Student: A tryptophan sits on a strand in this site, with a phenylalanine close by. The target is a Nudix hydrolase domain-containing protein from Bacillales, and the binder is a 65-residue minibinder.

Target: MFHWKGAAGVCINENNQILMVLQAAPDEEPKWTIPSGGIEGRETYEEACIREFEEETGLTVEIVSKLQDKNGVNAQYGISYDLQYFLVEQVSGELTLQDPDDFILEIAWKSADELDSLEMSYPEDVAFLKELLVKATES

Starting binder: MSLEEKMIEFAEDSREEIQHGLKVKEKSKKKKSKDAIVFLFLWNFYKILKRLDRWEKEIEEEEKQ

Predicted complex (target, then binder):
């Protein structure tokens, strides 16, 4: 059993949109997700979130708060996992398709209504992300 | 720390993930998984391999100069 640890960053702009990336490995169908990836070396979850966000989007961000954890087991493939979600805020940079591995095909801001039509890596995240967008308009 | 030292440290830190990723990759060739975490795990596995390959090429270019 391998225990996988990852972090994901939710960034909301002043137009109430979430920054999304379209990603695919070779020979796989592309899927939309929020910027995310695995912990490397001795990083904290927060450090991994910031690193992955910059690598995938070009934006330098800071952690605002922790939103939730997602965890589970896939016994067929011998994976257990813990994925932490953070609210992040842009501190510098500009959107750039700079992924040196060429796995990020598109970067786009998406509204709540647009989320319903996306081919998502985690379809169950749509409700969660929409709830966050509602809360952002109330502040 | 030199680029070669960074690569070696990263490879050692990633060893279990790489070893497990090879097994997952081989198993997924026989039957594709629709599980999102398996997809994300494999995606991250490929990123690790490409980073190591990229660093190896950079080291080789440095040695030619």
């Amino acid at each position: 059993m391998f225990h996988w640890k990852g972090a994901a960053g939710v960034c909301i702009n002043e137009n109430n949109q979430i920054l999304m990336v379209l990603q695919a490995a070779p020979d796989e169908e592309p899927k939309w997700t929020i910027p995310s990836g695995g912990i490397e070396g001795r990083e904290t979850y927060e450090e991994a979130c910031i690193r992955e966000f910059e690598e995938e989007t070009g934006l330098t961000v800071e952690i605002v708060s922790k939103l939730q954890d997602k965890n589970g087991v896939n016994a067929q493939y011998g994976i257990s996992y813990d994925l932490q979600y953070f609210l992040v805020e842009q501190v510098s940079g500009e959107l750039t398709l700079q992924d040196p591995d060429d796995f990020i095909l598109e970067i786009a801001w998406k509204s709540a209504d647009e989320l319903d039509s996306l081919e998502m890596s985690y379809p169950e995240d749509v409700a969660f992300l929409k709830e966050l967008l509602v809360k952002a308009t109330e502040s | 720390m030199s680029l070669e030292e960074k690569m070696i440290e990263f490879a050692e830190d990633s060893r279990e993930e790489i070893q497990h990723g090879l097994k997952v990759k081989e198993k997924s060739k026989k039957k594709k998984s629709k599980d999102a975490i398996v997809f994300l795990f494999l995606w991250n596995f490929y990123k690790i391999l490409k980073r190591l390959d990229r660093w190896e090429k950079e080291i080789e270019e440095e040695e030619k100069q």

Tutor: That is target Trp4, which meets the binder's second helix, while both helices reach target Phe2. Every structure and outcome here comes from a structural model, so each is plausible but unmeasured.

Student: Any binding benefit from glutamate in place of the binder's Lys31, with lysine in place of Ser33?

Tutor: None; they are a large predicted liability. Both original loop residues touch target Tyr77, Lys31 through a backbone hydrogen bond. The variant cannot be placed reliably, so its contacts are unknown.

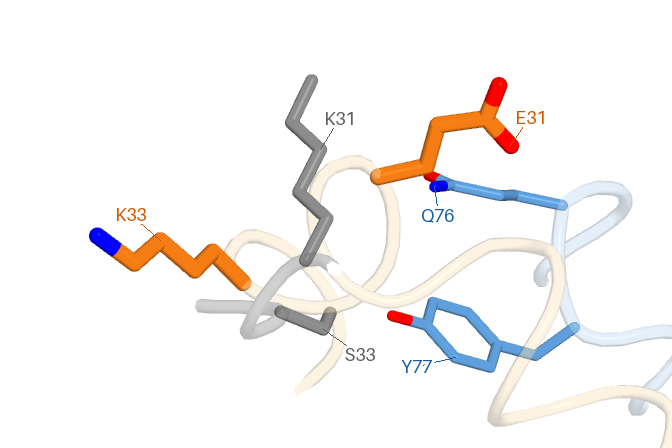
Glutamate and lysine in place of Lys31 and Ser33, overlaid on the earlier pose near target Gln76 and Tyr77 (old side chains gray, new orange, target blue). Dashes in these pictures mark polar contacts in a single prediction; the text goes by what most predictions agree on, which may be fewer bonds.

Student: Before I order arginine in place of Trp43 and glutamine in place of Asn44, do they hurt binding?

Tutor: Yes, predicted binding suffers greatly. On the second helix, Trp43 rests against target Gln23, Ala25 and Phe103, and Asn44 hydrogen-bonds to the backbone of target Gly38. The new arrangement is too uncertain to blame either mutation.

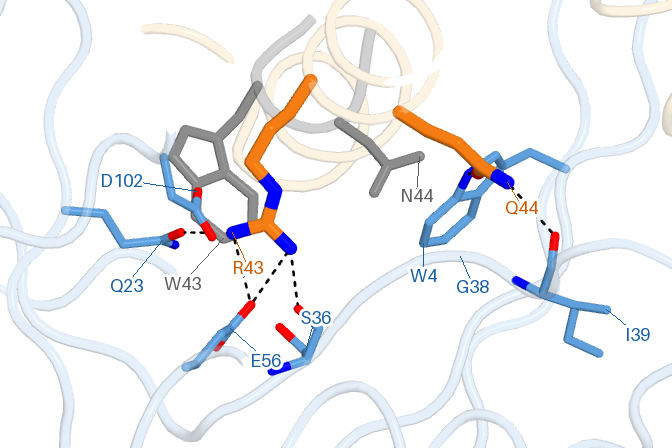
Arginine and glutamine in place of Trp43 and Asn44, near target Trp4, Gln23 and Gly38.

Student: Does glutamine in place of Asn44 impair binding alongside arginine in place of Lys50?

Tutor: Yes, modelled binding is severely impaired, with no dependable pose. Lys50 originally contacts target Asp101 and Phe103. Two failures now share glutamine, whose extra length may fit poorly by target Gly38.

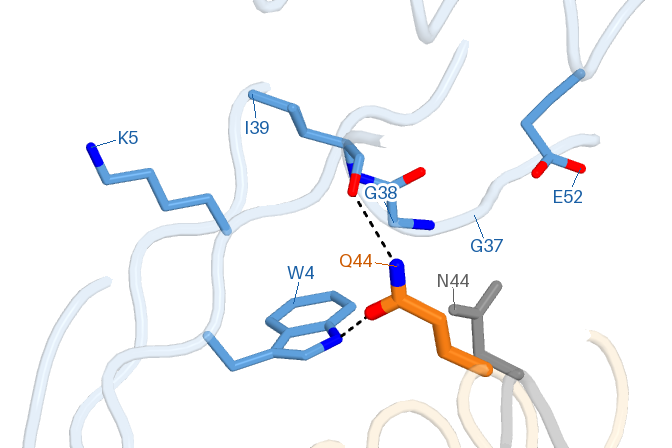
Glutamine in place of Asn44, near target Trp4 and Gly38.

Student: Do arginine in place of Ser33 and isoleucine in place of Asn44 make a weaker binder?

Tutor: Yes, far weaker in the model, and its placement is unclear. Isoleucine's side chain cannot hydrogen-bond to target Gly38, though added bulk beside target Tyr77 could also matter.

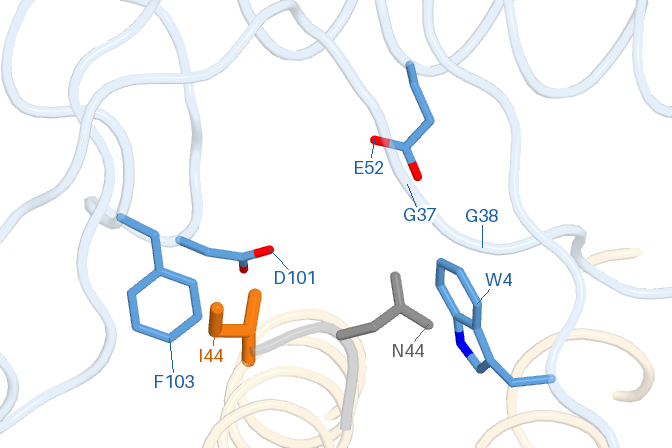
Isoleucine in place of Asn44, overlaid on the earlier pose near target Trp4 and Gly38.

Student: Any benefit from phenylalanine in place of Tyr46 and isoleucine in place of Lys50?

Tutor: None; expect a large loss. Tyr46 lies against target Ala25 and Phe103, and Lys50 hydrogen-bonds to the backbone of target Asp101. Removing polar groups there may be costly, but the new contacts are unresolved.

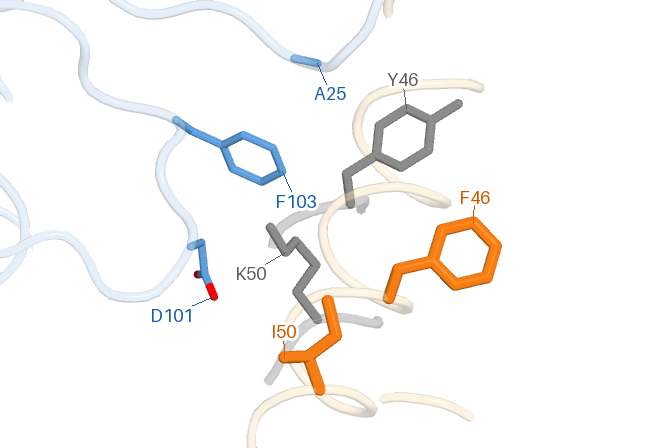
Phenylalanine and isoleucine in place of Tyr46 and Lys50, overlaid on the earlier pose near target Ala25, Asp101 and Phe103.

Student: Before I order glutamine in place of Phe39 and arginine in place of Trp43, do they hurt?

Tutor: No, they are predicted to be essentially neutral. Position 39 largely leaves target Glu28, but Arg43 forms a salt bridge with it and hydrogen-bonds to target Gln23 and Ser121, perhaps offsetting lost aromatic packing. That casts further suspicion on the earlier Gln44.

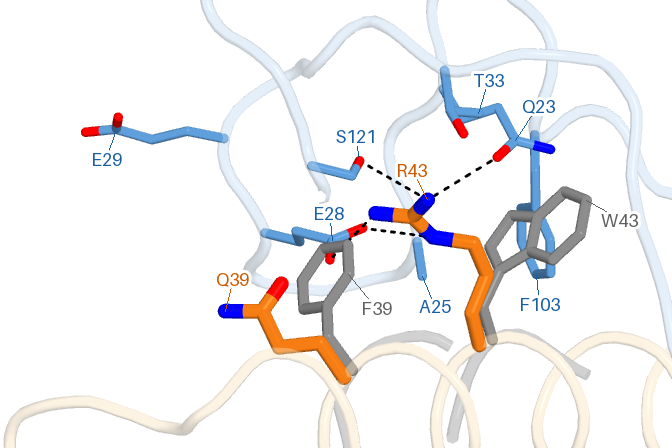
Glutamine and arginine in place of Phe39 and Trp43, near target Gln23, Glu28 and Ser121.

Student: Do leucine in place of His20 and asparagine in place of Phe39 impair binding?

Tutor: Yes, computed binding drops sharply. On the first helix, Leu20 still meets target Phe2 but loses histidine's hydrogen bonds to the backbone of target Tyr77 and Gly78, a plausible cause. Asn39 also keeps little contact with target Glu28.

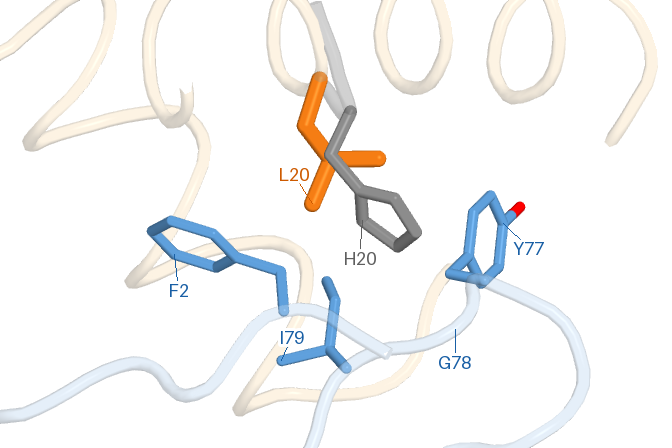
Leucine in place of His20, near target Phe2, Tyr77 and Gly78.

Student: Do tyrosine in place of Phe41 and leucine in place of Asn44 weaken the binder?

Tutor: Yes, it is predicted to be much weaker, without a trustworthy pose. Phe41 nestles among target Phe2, Trp4 and Ile79, where a hydroxyl may be unwelcome, and leucine removes the polar group at 44.

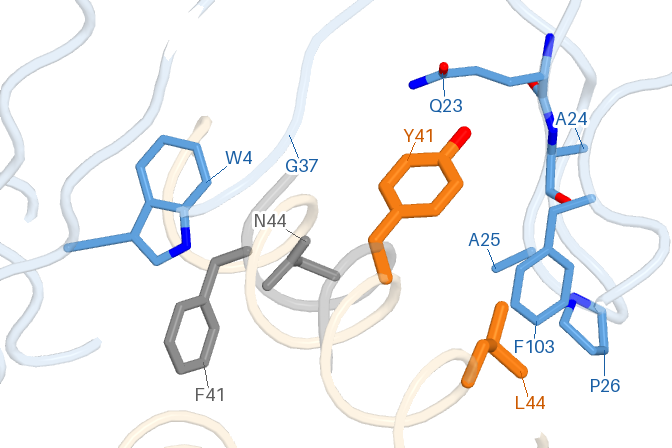
Tyrosine and leucine in place of Phe41 and Asn44, overlaid on the earlier pose with target Trp4, Gly37 and Phe103.

Student: Any benefit from phenylalanine in place of both Glu16 and Tyr46?

Tutor: None; the predicted penalty is large. The originals touch target Phe2 and Phe103 respectively, and the variant's placement is uncertain. Tyr46 loses its hydroxyl in two failures, though never alone.

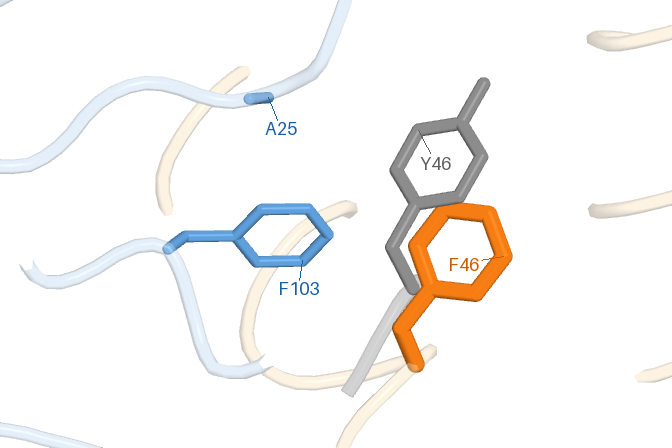
Phenylalanine in place of Tyr46, near target Ala25 and Phe103.

Student: Before I order arginine in place of Lys31 and methionine in place of Val38, do they hurt?

Tutor: Yes, modelled binding suffers. Met38 keeps valine's contact with target Tyr77, but Arg31 only grazes that residue and loses the backbone hydrogen bond. The binder's loop may sit less well.

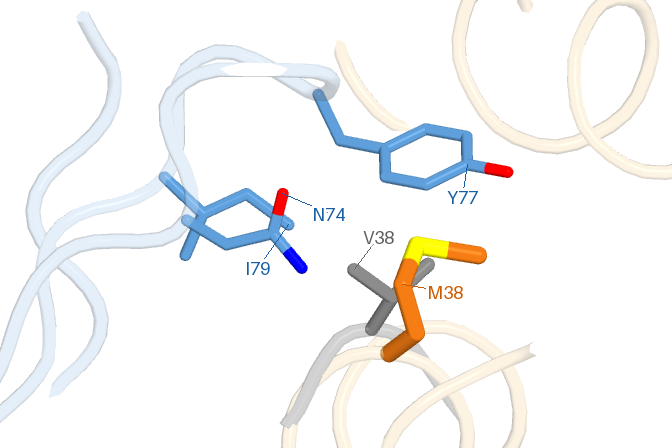
Methionine in place of Val38, near target Asn74, Tyr77 and Ile79.

Student: Do arginine in place of Glu4 and tyrosine in place of Phe10 impair binding?

Tutor: No, predicted binding is left intact. Binder position 4 has no lasting target contact either way, and Tyr10 meets target Glu40 more fully without evident gain. The starting design remains the running best.

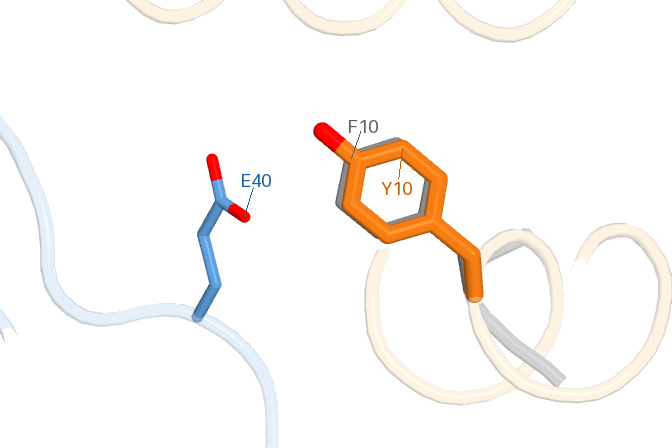
Tyrosine in place of Phe10, near target Glu40.

Student: Does leucine in place of both Val24 and Phe39 make a weaker binder?

Tutor: Yes, weaker by prediction. Leu24 reaches target Ile79 as well as Tyr77, and Leu39 retains target Glu28. However, binder Lys31 and Ser33 lose their contacts with target Tyr77, which may outweigh the gains.

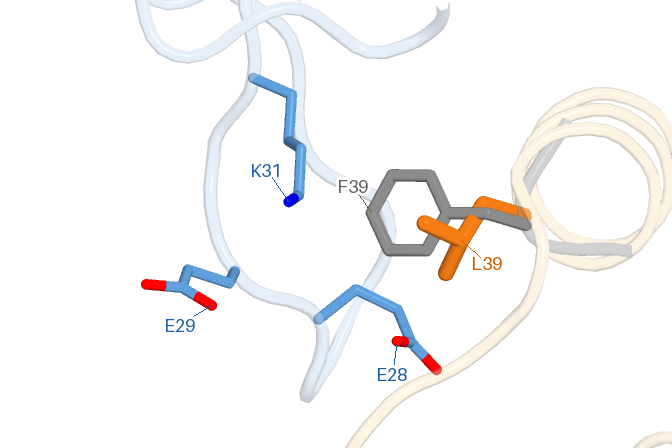
Leucine in place of Phe39, near target Glu28 and Lys31.

Student: Any benefit from arginine in place of Asp35 and glutamine in place of Arg51?

Tutor: None; they are a major computed liability, leaving the pose unsettled. Asp35 hydrogen-bonds to target Asn74, and binder Arg51 forms salt bridges with target Glu40 and Glu55. Reversing one charge and removing the other could disrupt both patches.

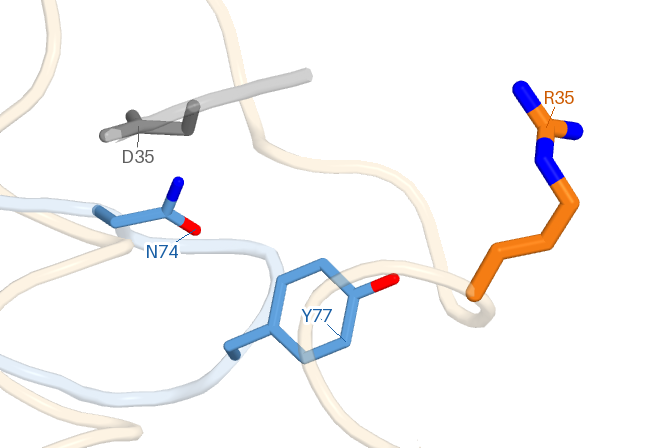
Arginine in place of Asp35, overlaid on the earlier pose near target Asn74 and Tyr77.

Student: Before I order tyrosine in place of His20 and lysine in place of Val24, do they hurt?

Tutor: Yes, expected binding suffers badly, and no reliable pose emerges. Tyrosine may be too large for histidine's hydrogen-bonding position, and lysine puts charge where valine leans on target Tyr77.

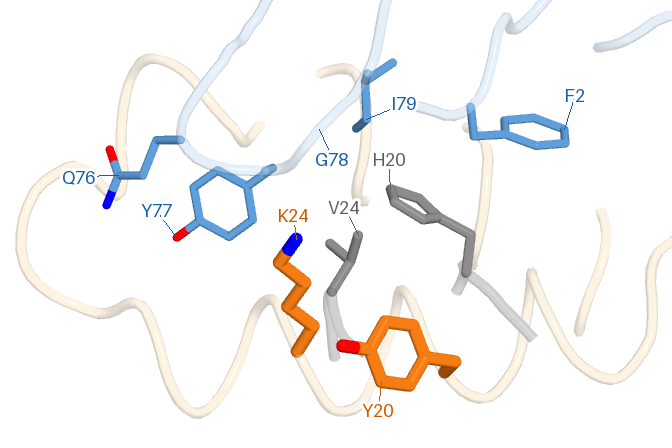
Tyrosine and lysine in place of His20 and Val24, overlaid on the earlier pose near target Phe2, Tyr77 and Gly78.

Student: Do proline in place of Glu16 and methionine in place of Lys47 impair binding?

Tutor: Yes, severely in the prediction, with the new contacts undetermined. Methionine cannot keep lysine's salt bridges to target Glu52 and Glu56, and proline can distort a helix.

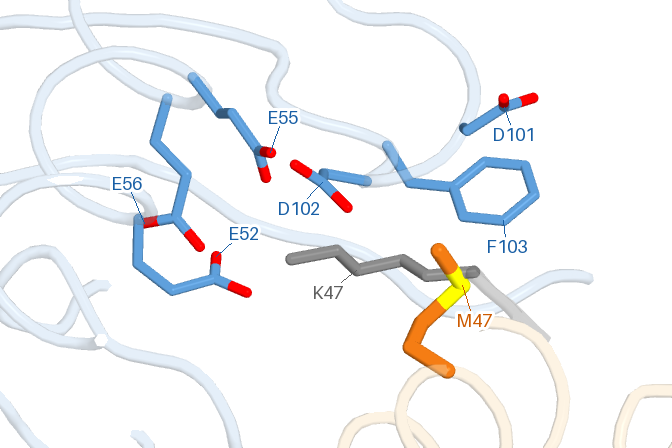
Methionine in place of Lys47, near target Glu52, Glu56 and Phe103.

Student: Do tyrosine in place of Phe10 and leucine in place of Glu17 make a weaker binder?

Tutor: No, a stronger one is predicted, and both mutations enter the running best. Tyr10 only brushes target Glu40, like phenylalanine, while nonpolar Leu17 may suit target Phe2 better than glutamate does. Elsewhere, Asn44 shifts its hydrogen bond from target Gly38 to Trp4, and Lys47 gains a salt bridge with target Asp102. The binder's loop contacts with target Tyr77 vanish here too, so their loss alone cannot explain earlier setbacks.

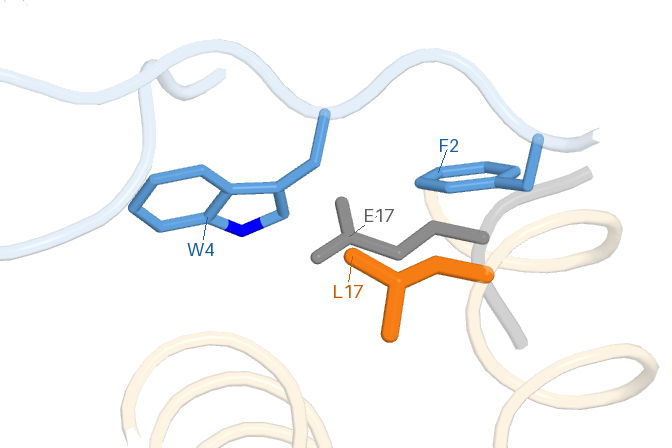
Leucine in place of Glu17, near target Phe2 and Trp4.

Student: Any benefit from methionine in place of both His20 and Val38?

Tutor: None; modelled binding falls far below the running best. Met38 touches more of the target, but Met20 loses the hydrogen bonds to the backbone of target Tyr77 and Gly78. Extra packing apparently cannot replace them.

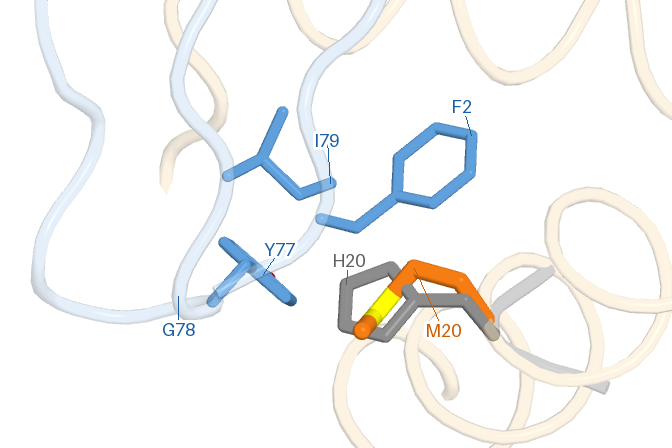
Methionine in place of His20, near target Phe2, Tyr77 and Gly78.

Student: Before I order histidine in place of Asn44 and asparagine in place of Lys50, do they hurt?

Tutor: No, they actually help predicted binding, and both join the running best. His44 keeps the hydrogen bond to target Trp4 and adds one to target Glu40, perhaps because its ring can both accept and donate. Asn50 gives up target Phe103 but hydrogen-bonds to the backbone of target Asp101. Binder Tyr10 also gains a bond to target Glu40. Neither mutation earns sole credit.

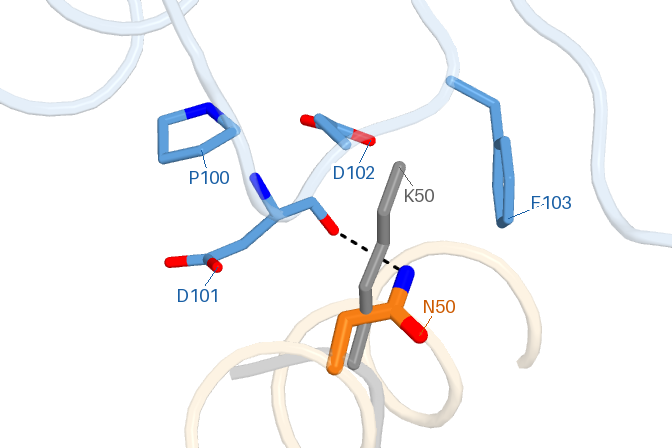
Asparagine in place of Lys50, near target Asp101 and Phe103.

Student: Do proline in place of Glu16 and arginine in place of Lys64 impair binding?

Tutor: No, computed binding is about the same, so the running best stands. Pro16 still touches target Phe2, and position 64 has no steady contact either way. This suggests that losing Lys47 drives the earlier failure involving proline.

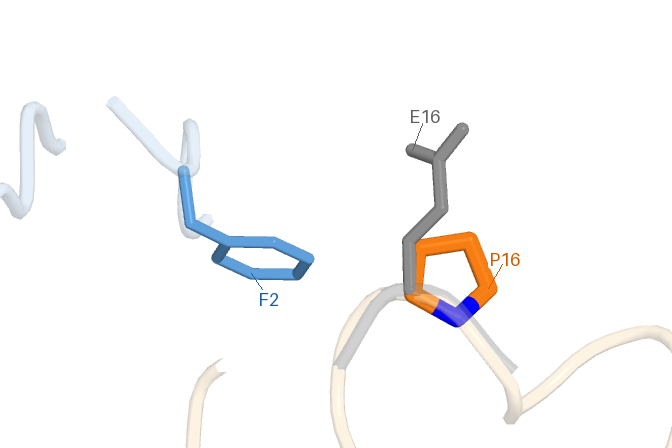
Proline in place of Glu16, near target Phe2.

Student: Which design is best overall?

Tutor: The one carrying Tyr10, Leu17, His44 and Asn50. It is predicted to bind far better than the start, with a confidently modelled interface.

Its sequence: MSLEEKMIEYAEDSRELIQHGLKVKEKSKKKKSKDAIVFLFLWHFYKILNRLDRWEKEIEEEEKQ

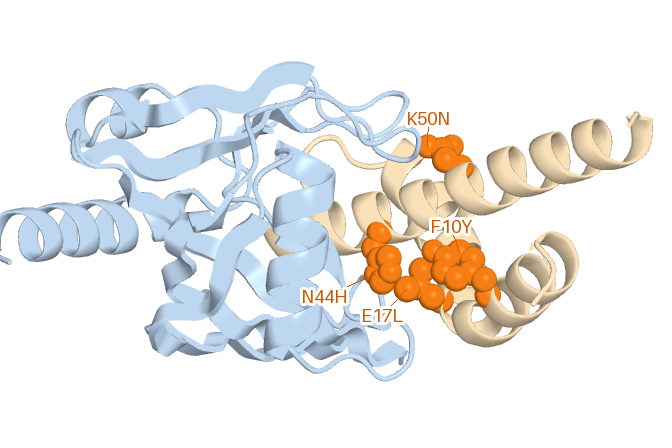
The final complex, with target pale blue, binder pale orange and mutated side chains as orange spheres.

Student: What does this target want from a binder?

Tutor: The predictions favor nonpolar side chains against target Phe2 and Trp4, supplied by binder Leu17, Ile37, Leu40 and Phe41, and compact valines at 24 and 38 beside target Tyr77. They favor hydrogen-bonding histidines at 20 and 44, supported by Tyr10, Asp35 and Asn50, with Tyr46 against target Phe103. Positive charges at 47, 51 and 54 complement the target's acidic helix and loop residues.

Avoid leucine, methionine or tyrosine at 20, glutamine or aliphatic residues at 44, and neutralizing 47 or 51. Because the mutations come in pairs, each preference at a single position remains an inference.